The starting design is a helical minibinder of 64 residues that finds no reliable position on its target, the ribosome hibernation promoting factor from Verrucomicrobiota. All structures here are modelled, and every effect on binding is a prediction, not a measurement.

Target sequence: MKQHDVIISGHNMELTEAIKNMVHEKAEKLFEHDDHIIRMRVELDYDTHNSSHQAEFIAKGQLEVRGNDHFASAATNDLYKSIDDMVSKLDRMLRRRSRMNKVKRKDTHPVDIPAEIPKAS

Starting binder sequence: SIEALRRQVRAAVPYFEESERREVRGLFRKTQRADAQGDETRYRLHRGQLLLVIRQYLFKAARQ

Predicted complex (target, then binder):
Amino acid sequence: MKQHDVIISGHNMELTEAIKNMVHEKAEKLFEHDDHIIRMRVELDYDTHNSSHQAEFIAKGQLEVRGNDHFASAATNDLYKSIDDMVSKLDRMLRRRSRMNKVKRKDTHPVDIPAEIPKAS
Amino acid sequence: SIEALRRQVRAAVPYFEESERREVRGLFRKTQRADAQGDETRYRLHRGQLLLVIRQYLFKAARQ
């Protein structure tokens, strides 16, 4: 299996293995769409002071592609959503550049619970 | 609320490996401490991290 170069850094938050694995899983989907991606850099931040909003989770992503770089960011009150939104923006940029019309699937929040847990059964 | 979060942690941890349980419980304690101190900024930080970690470990357990 080809290992892809994903660099993750965090500011004002601890990066756990779970967070890193989630980022890696999302990044794999981008690499599957385009074999010209050299590297992905992800920066996660917890911003407490820059808005009329309360604290926010910021996710910034950079795709290094041959001759071109793509940048996207998202900020929400939900760390998972910020990461997911940032990756989705990069995915849309890649698909537009590859001249492929991607089939849009609008699942902004697929379920209230992330997994089925048969606690009672 | 901190009570609802505690219930989520208790429901989820039986599916986790020991190291994962330790991480989740640690994040819960940080969240609980921030709540008790009235530190809304730290509460939201630790709660956000905790919820993401729970979600990822539940996804991992479901695939195995």

Each variant makes its edits to the binder that is the running best, initially the starting design.

## Variant 1

Q: What do Q49K and F59W, both in the binder's third helix, do?

A: The variant ranks worse than the start. It adds a positive charge and enlarges an aromatic ring, but neither design docks reliably, so contacts cannot explain the loss.

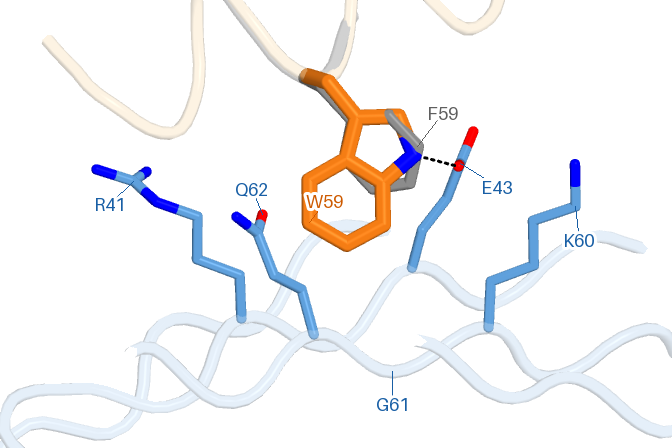
F59W near target R41, E43 and K60, with the old binder laid onto the new pose (old side chain gray, new orange, target residues blue). The close-ups each come from a single predicted structure, whose polar contacts are dashed; the text follows the consensus of the predictions, so the two can differ.

## Variant 2

Q: What happens when Q49A and R55G shorten side chains on that helix?

A: The pair is predicted to impair binding. Glycine tends to loosen a helix, which may contribute, though there is still no dependable interface to inspect.

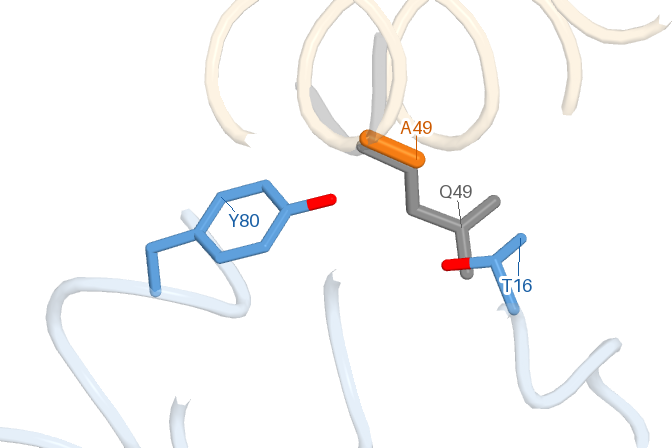
Q49A near target T16 and Y80, with the old binder laid onto the new pose.

## Variant 3

Q: How do T41V and R44H, early in the third helix, fare?

A: They rank about the same, and the start stays the running best. Trading a hydroxyl for a methyl and arginine for a mostly neutral ring leaves the placement uncertain.

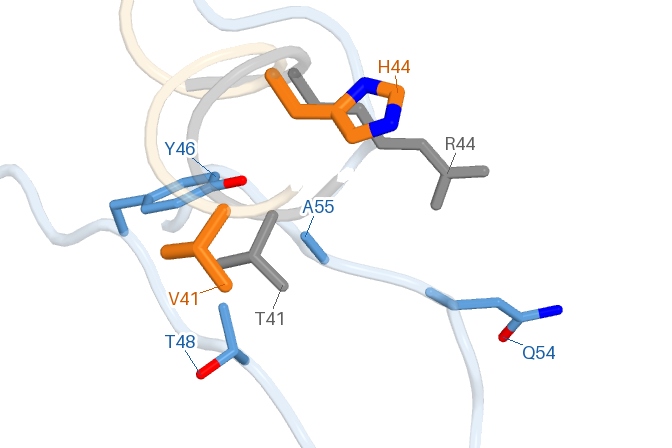
T41V and R44H beside target Y46, T48, Q54 and A55.

## Variant 4

Q: What comes of adding aromatic rings to the third helix with L45F and Q56Y?

A: This variant is expected to be a weaker binder. It has no settled position on the target, and neither ring can be singled out as the cause.

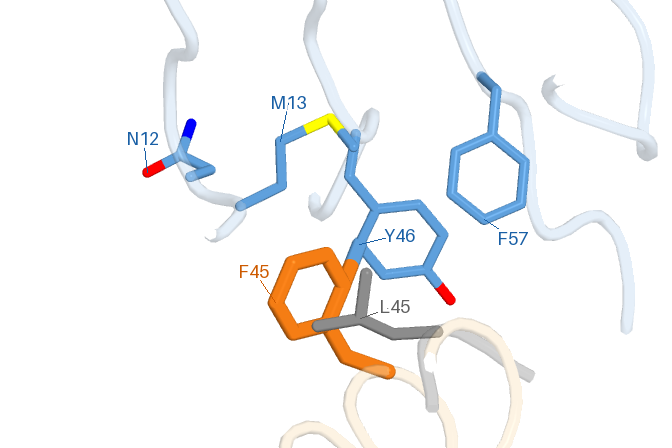
L45F beside target N12, M13, Y46 and F57.

## Variant 5

Q: What about L45E and G48A, roughly a helical turn apart?

A: Together they rank worse. Replacing leucine with a charged group may remove useful nonpolar surface, but no trustworthy pose is available to confirm it.

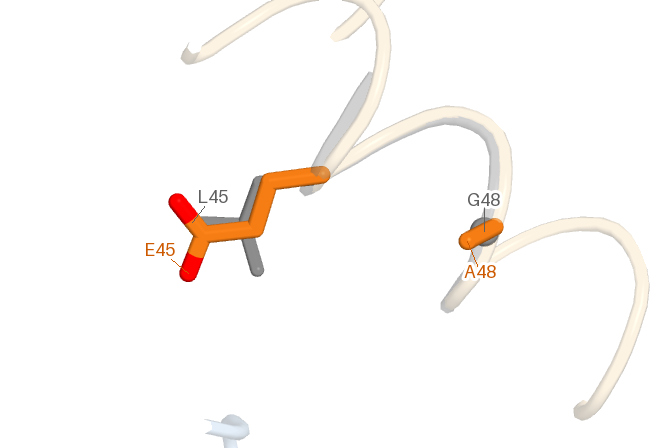
L45E and G48A, with the old binder laid onto the new pose and no target residue close enough to draw.

## Variant 6

Q: How does the design respond to L52N and R55Y, midway along the third helix?

A: The edits are predicted to impair binding. A hydrophobic side chain turns polar and a charged one turns aromatic, but with docking unresolved, the reason stays open.

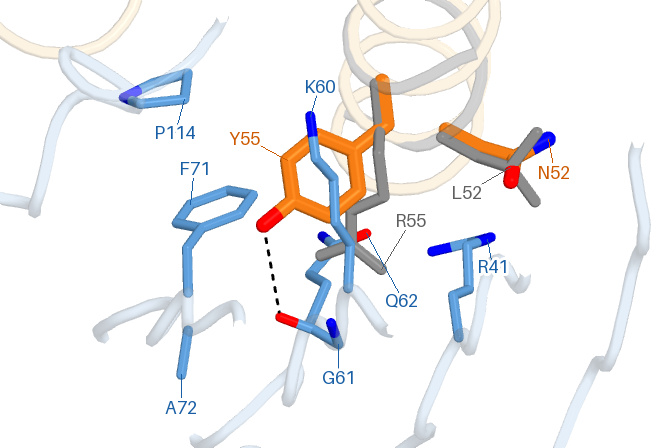
R55Y and L52N near target R41, K60, Q62 and F71, with the old binder laid onto the new pose.

## Variant 7

Q: What follows from L52M and F59I, which keep both positions hydrophobic?

A: The variant ranks worse, leaving the start as the running best. Shape may matter as well as hydrophobicity, although the poses are too uncertain to show how.

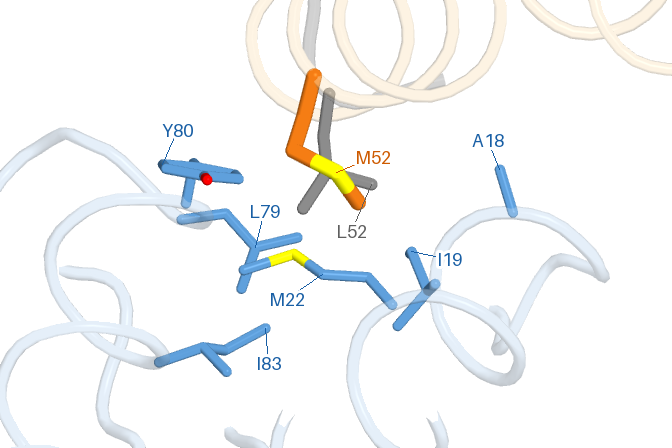
L52M among target A18, I19, M22, L79, Y80 and I83.

## Variant 8

Q: What do T41N and Q56F, far apart on the third helix, do?

A: The variant ranks far better and becomes the running best. The binder now takes a definite position. Its F56 lies against A18, N21, M22 and E25 on a target helix, while its N41 touches target T48 and makes a backbone hydrogen bond to target Y46, in a strand. The ring plausibly covers the nonpolar alanine and methionine better than glutamine could, but the gain belongs to the pair.

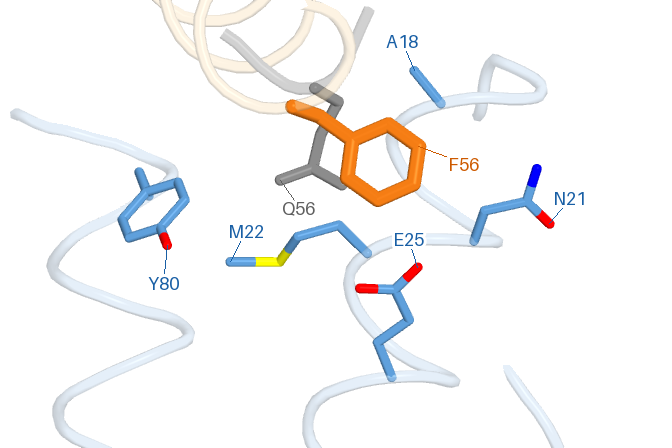
Q56F beside target A18, N21, M22, E25 and Y80.

## Variant 9

Q: What if the same positions change again, through N41E and F56V?

A: A weaker binder is expected. Binder E41 keeps the backbone bond to target Y46 but loses T48. Binder V56 still meets target A18 and M22 but no longer reaches N21 or E25. Reduced coverage at either site could account for the decline.

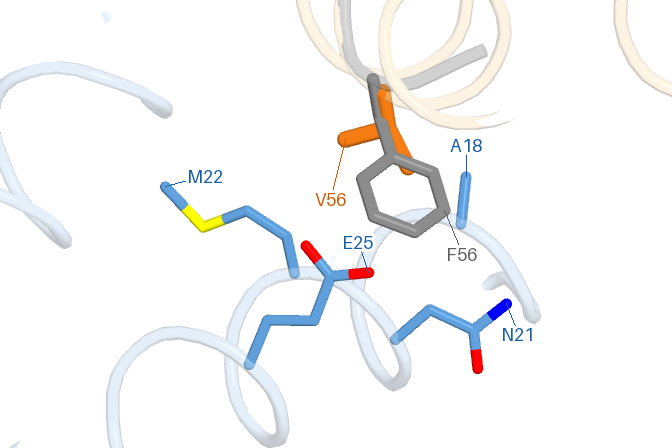
F56V beside target A18, N21, M22 and E25.

## Variant 10

Q: How do E23M in the second helix and L52I in the third fare?

A: They rank far worse, and the binder loses its defined placement. Its E23 had hydrogen-bonded to target T16, and its L52 had nestled against target I19, L79 and Y80. Methionine is a poor hydrogen-bond partner, and isoleucine, branching nearer the backbone, may fit that hydrophobic patch badly. Either could be responsible.

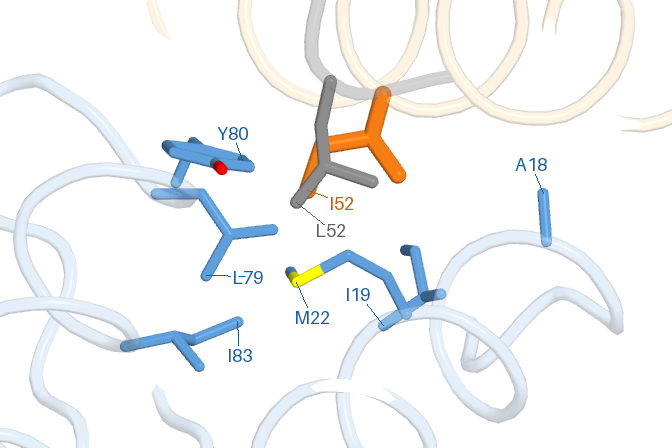
L52I among target A18, I19, M22, L79, Y80 and I83.

## Variant 11

Q: What is the effect of E23Q and K30Y, both in the second helix?

A: Predicted binding is about unchanged, and the edits are not kept. Binder Q23 hydrogen-bonds to the backbone of target A18 in place of the bond to T16. Binder Y30 gives up lysine's salt bridge to target E14 and finds no lasting partner. A new salt bridge from binder R44 to target E56 may compensate.

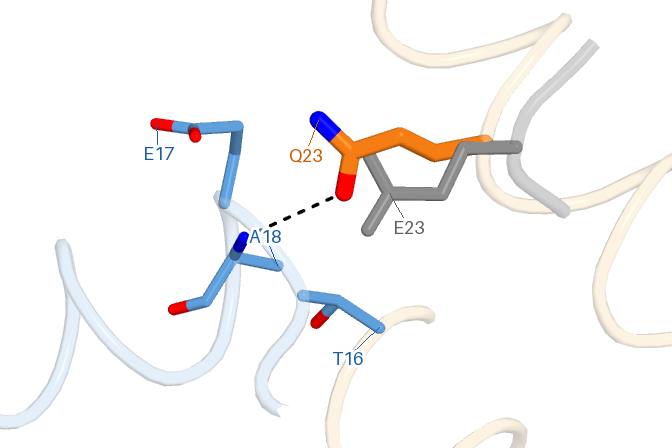
E23Q beside target T16, E17 and A18.

## Variant 12

Q: What happens with Q49I and R55Y on the third helix?

A: They are predicted to impair binding. Binder I49 keeps contact with target I19 and adds M13, but cannot make glutamine's hydrogen bond to the backbone of target E14. Binder Y55 rests on target Y80, as arginine did. Elsewhere, binder E23, K30 and F59 lose their respective links to target T16, E14 and Y80, so the added nonpolar contact seems too little to repay the losses.

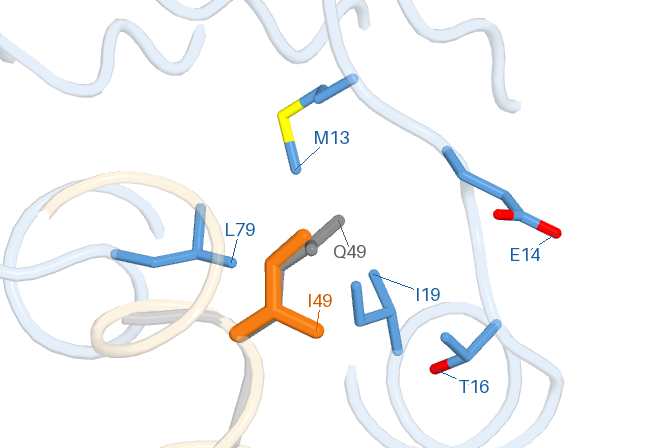
Q49I among target M13, E14, T16, I19 and L79.

## Variant 13

Q: Where do L45A and Y57N, also on the third helix, leave the design?

A: It is expected to be a far weaker binder, and its docking becomes unreliable. Binder L45 had sat against target M13, Y46 and F57, and binder Y57 against target A18. Both replacements are smaller and probably leave these nonpolar surfaces poorly covered.

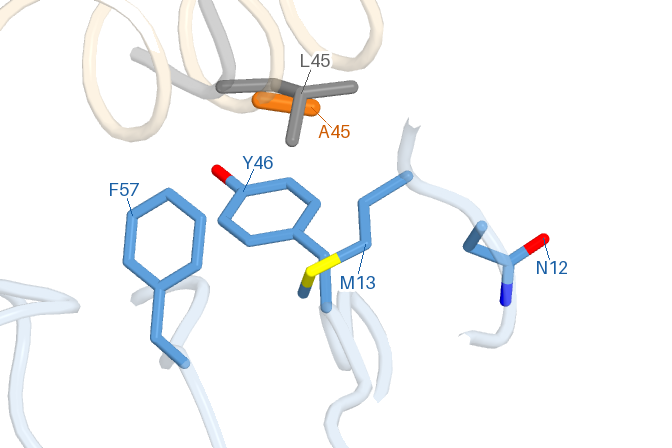
L45A beside target N12, M13, Y46 and F57.

## Variant 14

Q: What do Y57F and F59E, late in the third helix, do?

A: They are predicted to improve binding greatly, and the variant becomes the running best. Binder F57 touches target A18 as tyrosine did, so that contact needs no hydroxyl. Binder E59 stays against target Y80 and adds a hydrogen bond to it, which phenylalanine could not make. A carboxylate suits a tyrosine hydroxyl, making this a plausible source of the gain, though neither edit is tested alone.

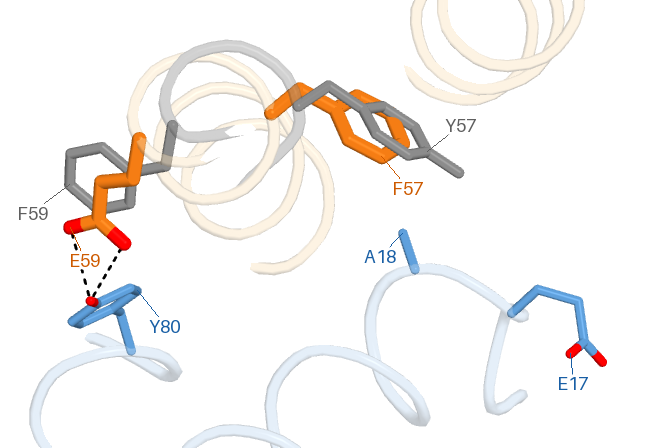
F59E and Y57F with target E17, A18 and Y80.

## Variant 15

Q: How do N41V and V53A, on the same helix, compare with the running best?

A: They rank better and are carried forward. Binder V41 retains the backbone bond to target Y46 and the contact with T48, and now also leans on Y46. Binder A53 only grazes target A18, which valine had pressed against.

The interface shifts elsewhere too. Binder E23 trades its hydrogen bond to target T16 for contact with E17 and a bond to that residue's backbone. Binder L27 reaches target T16, while binder Q49 leaves target I19. Better nonpolar contact at binder position 41, or room to settle at 53, could explain the gain.

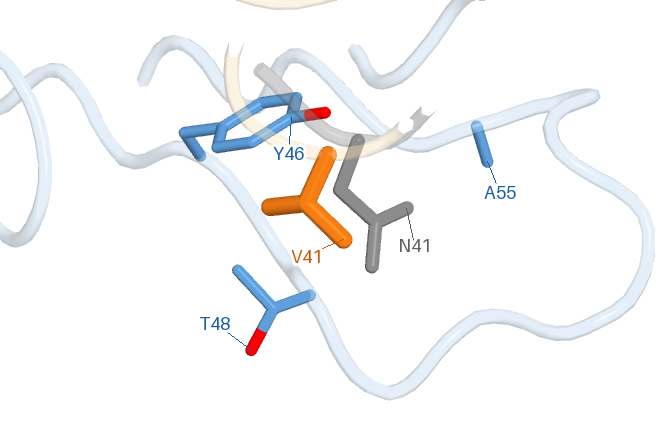
N41V beside target Y46, T48 and A55.

## Variant 16

Q: What results from Q49H and F56V in the third helix?

A: The variant ranks about level, so the running best stands. Binder H49 still touches target T16 but lacks the bond to the E14 backbone. Binder V56 meets target A18, M22 and Y80, where phenylalanine met N21, M22 and E25. Binder L27 also loses target T16, and binder L45 loses target M13. The contacts do not readily explain why these losses are tolerated.

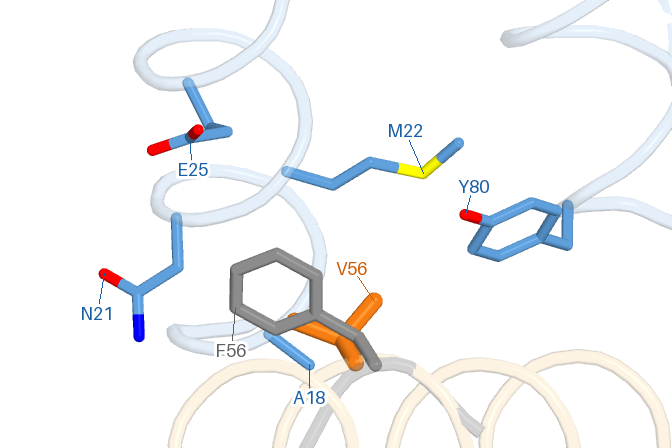
F56V among target A18, N21, M22, E25 and Y80.

## Variant 17

Q: What about A53W in the middle of the third helix, with R63H at its end?

A: The pair ranks far worse, with no dependable pose. Binder A53 had just brushed target A18, and tryptophan may be too bulky so near the target helix. Binder R63 had formed a salt bridge with target E25, which the shorter, mostly neutral histidine is unlikely to preserve.

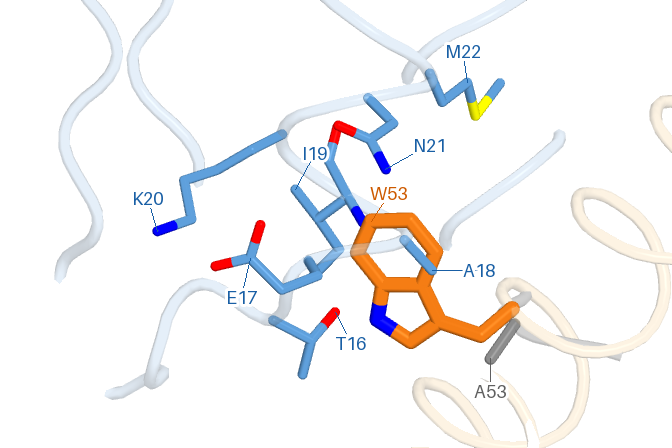
A53W near target T16 through M22, with the variant laid onto the earlier design's pose.

## Variant 18

Q: How does the design respond to Q49K and F56A?

A: These edits are predicted to impair binding severely, and the placement becomes uncertain. Binder Q49 had touched target T16 and bonded to the E14 backbone, while binder F56 had covered target N21, M22 and E25. Since histidine and valine are tolerated here together, lysine's charge or length, alanine's small size, or both may be the difficulty.

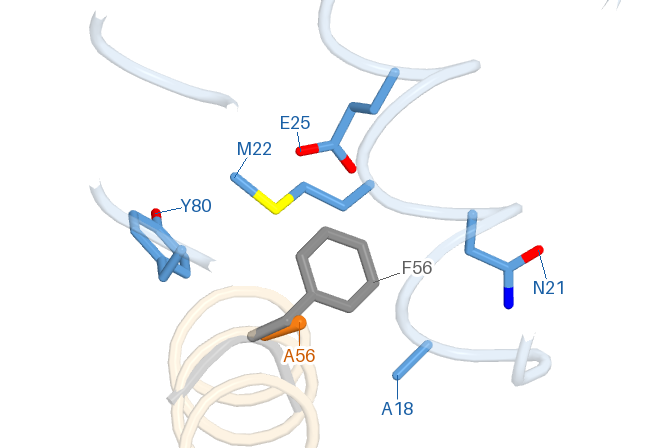
F56A near target A18, N21, M22, E25 and Y80, with the variant laid onto the earlier design's pose.

## Variant 19

Q: What do Y15H in the first helix and H46F in the third do?

A: Predicted binding stays about the same, and neither edit is kept. Neither binder position engages the target consistently before or after, which probably explains the indifference.

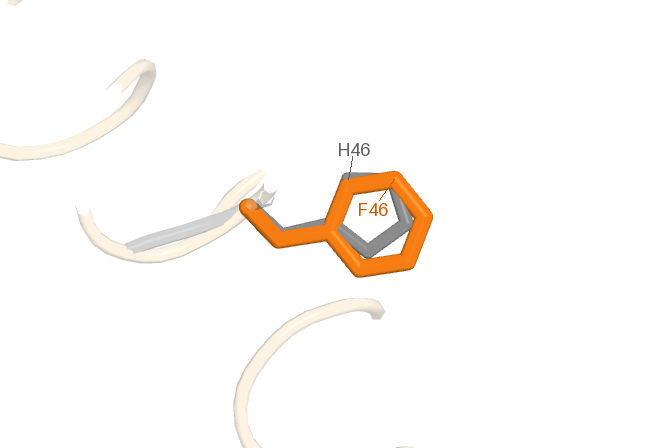
H46F, with no target residue close enough to draw.

## The overall best

Variant 15 is the overall best. It ranks far better than the start and has a confidently predicted interface, with the net edits T41V, V53A, Q56F, Y57F and F59E.

Final binder sequence: SIEALRRQVRAAVPYFEESERREVRGLFRKTQRADAQGDEVRYRLHRGQLLLAIRFFLEKAARQ

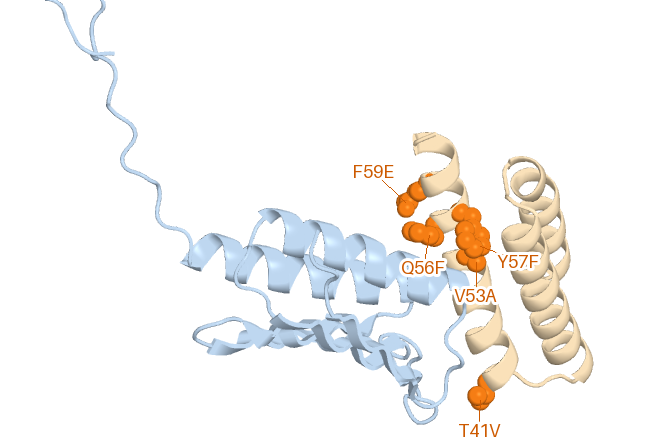
The whole final complex, with the target pale blue, the binder pale orange and side chains that differ from the start as orange spheres.

## What this target wants

The predictions favor a nonpolar face along the binder's third helix, although paired edits make each single preference an inference. At its center, binder L52 meets target A18, I19, M22, L79 and Y80. Toward one end, binder V41 and L45 gather around target Y46. Toward the other, binder F56 and F57 cover the target helix from A18 to E25, with a small residue nearby at binder position 53. Valine at 56 is tolerated in one pairing but not in another.

Around that face, the predictions favor polar partners: binder E59 for target Y80, binder K30 and R63 for target E14 and E25, and binder E23 and Q49 for the target backbone. Some are negotiable, since the bonds from binder K30 and Q49 each disappear in a variant that ranks level.

The binder changes to avoid are those that accompany poorer rankings: replacing leucine at 45 or 52, even conservatively, replacing R55, or placing lysine at 49, tryptophan at 53, alanine at 56 or asparagine at 57.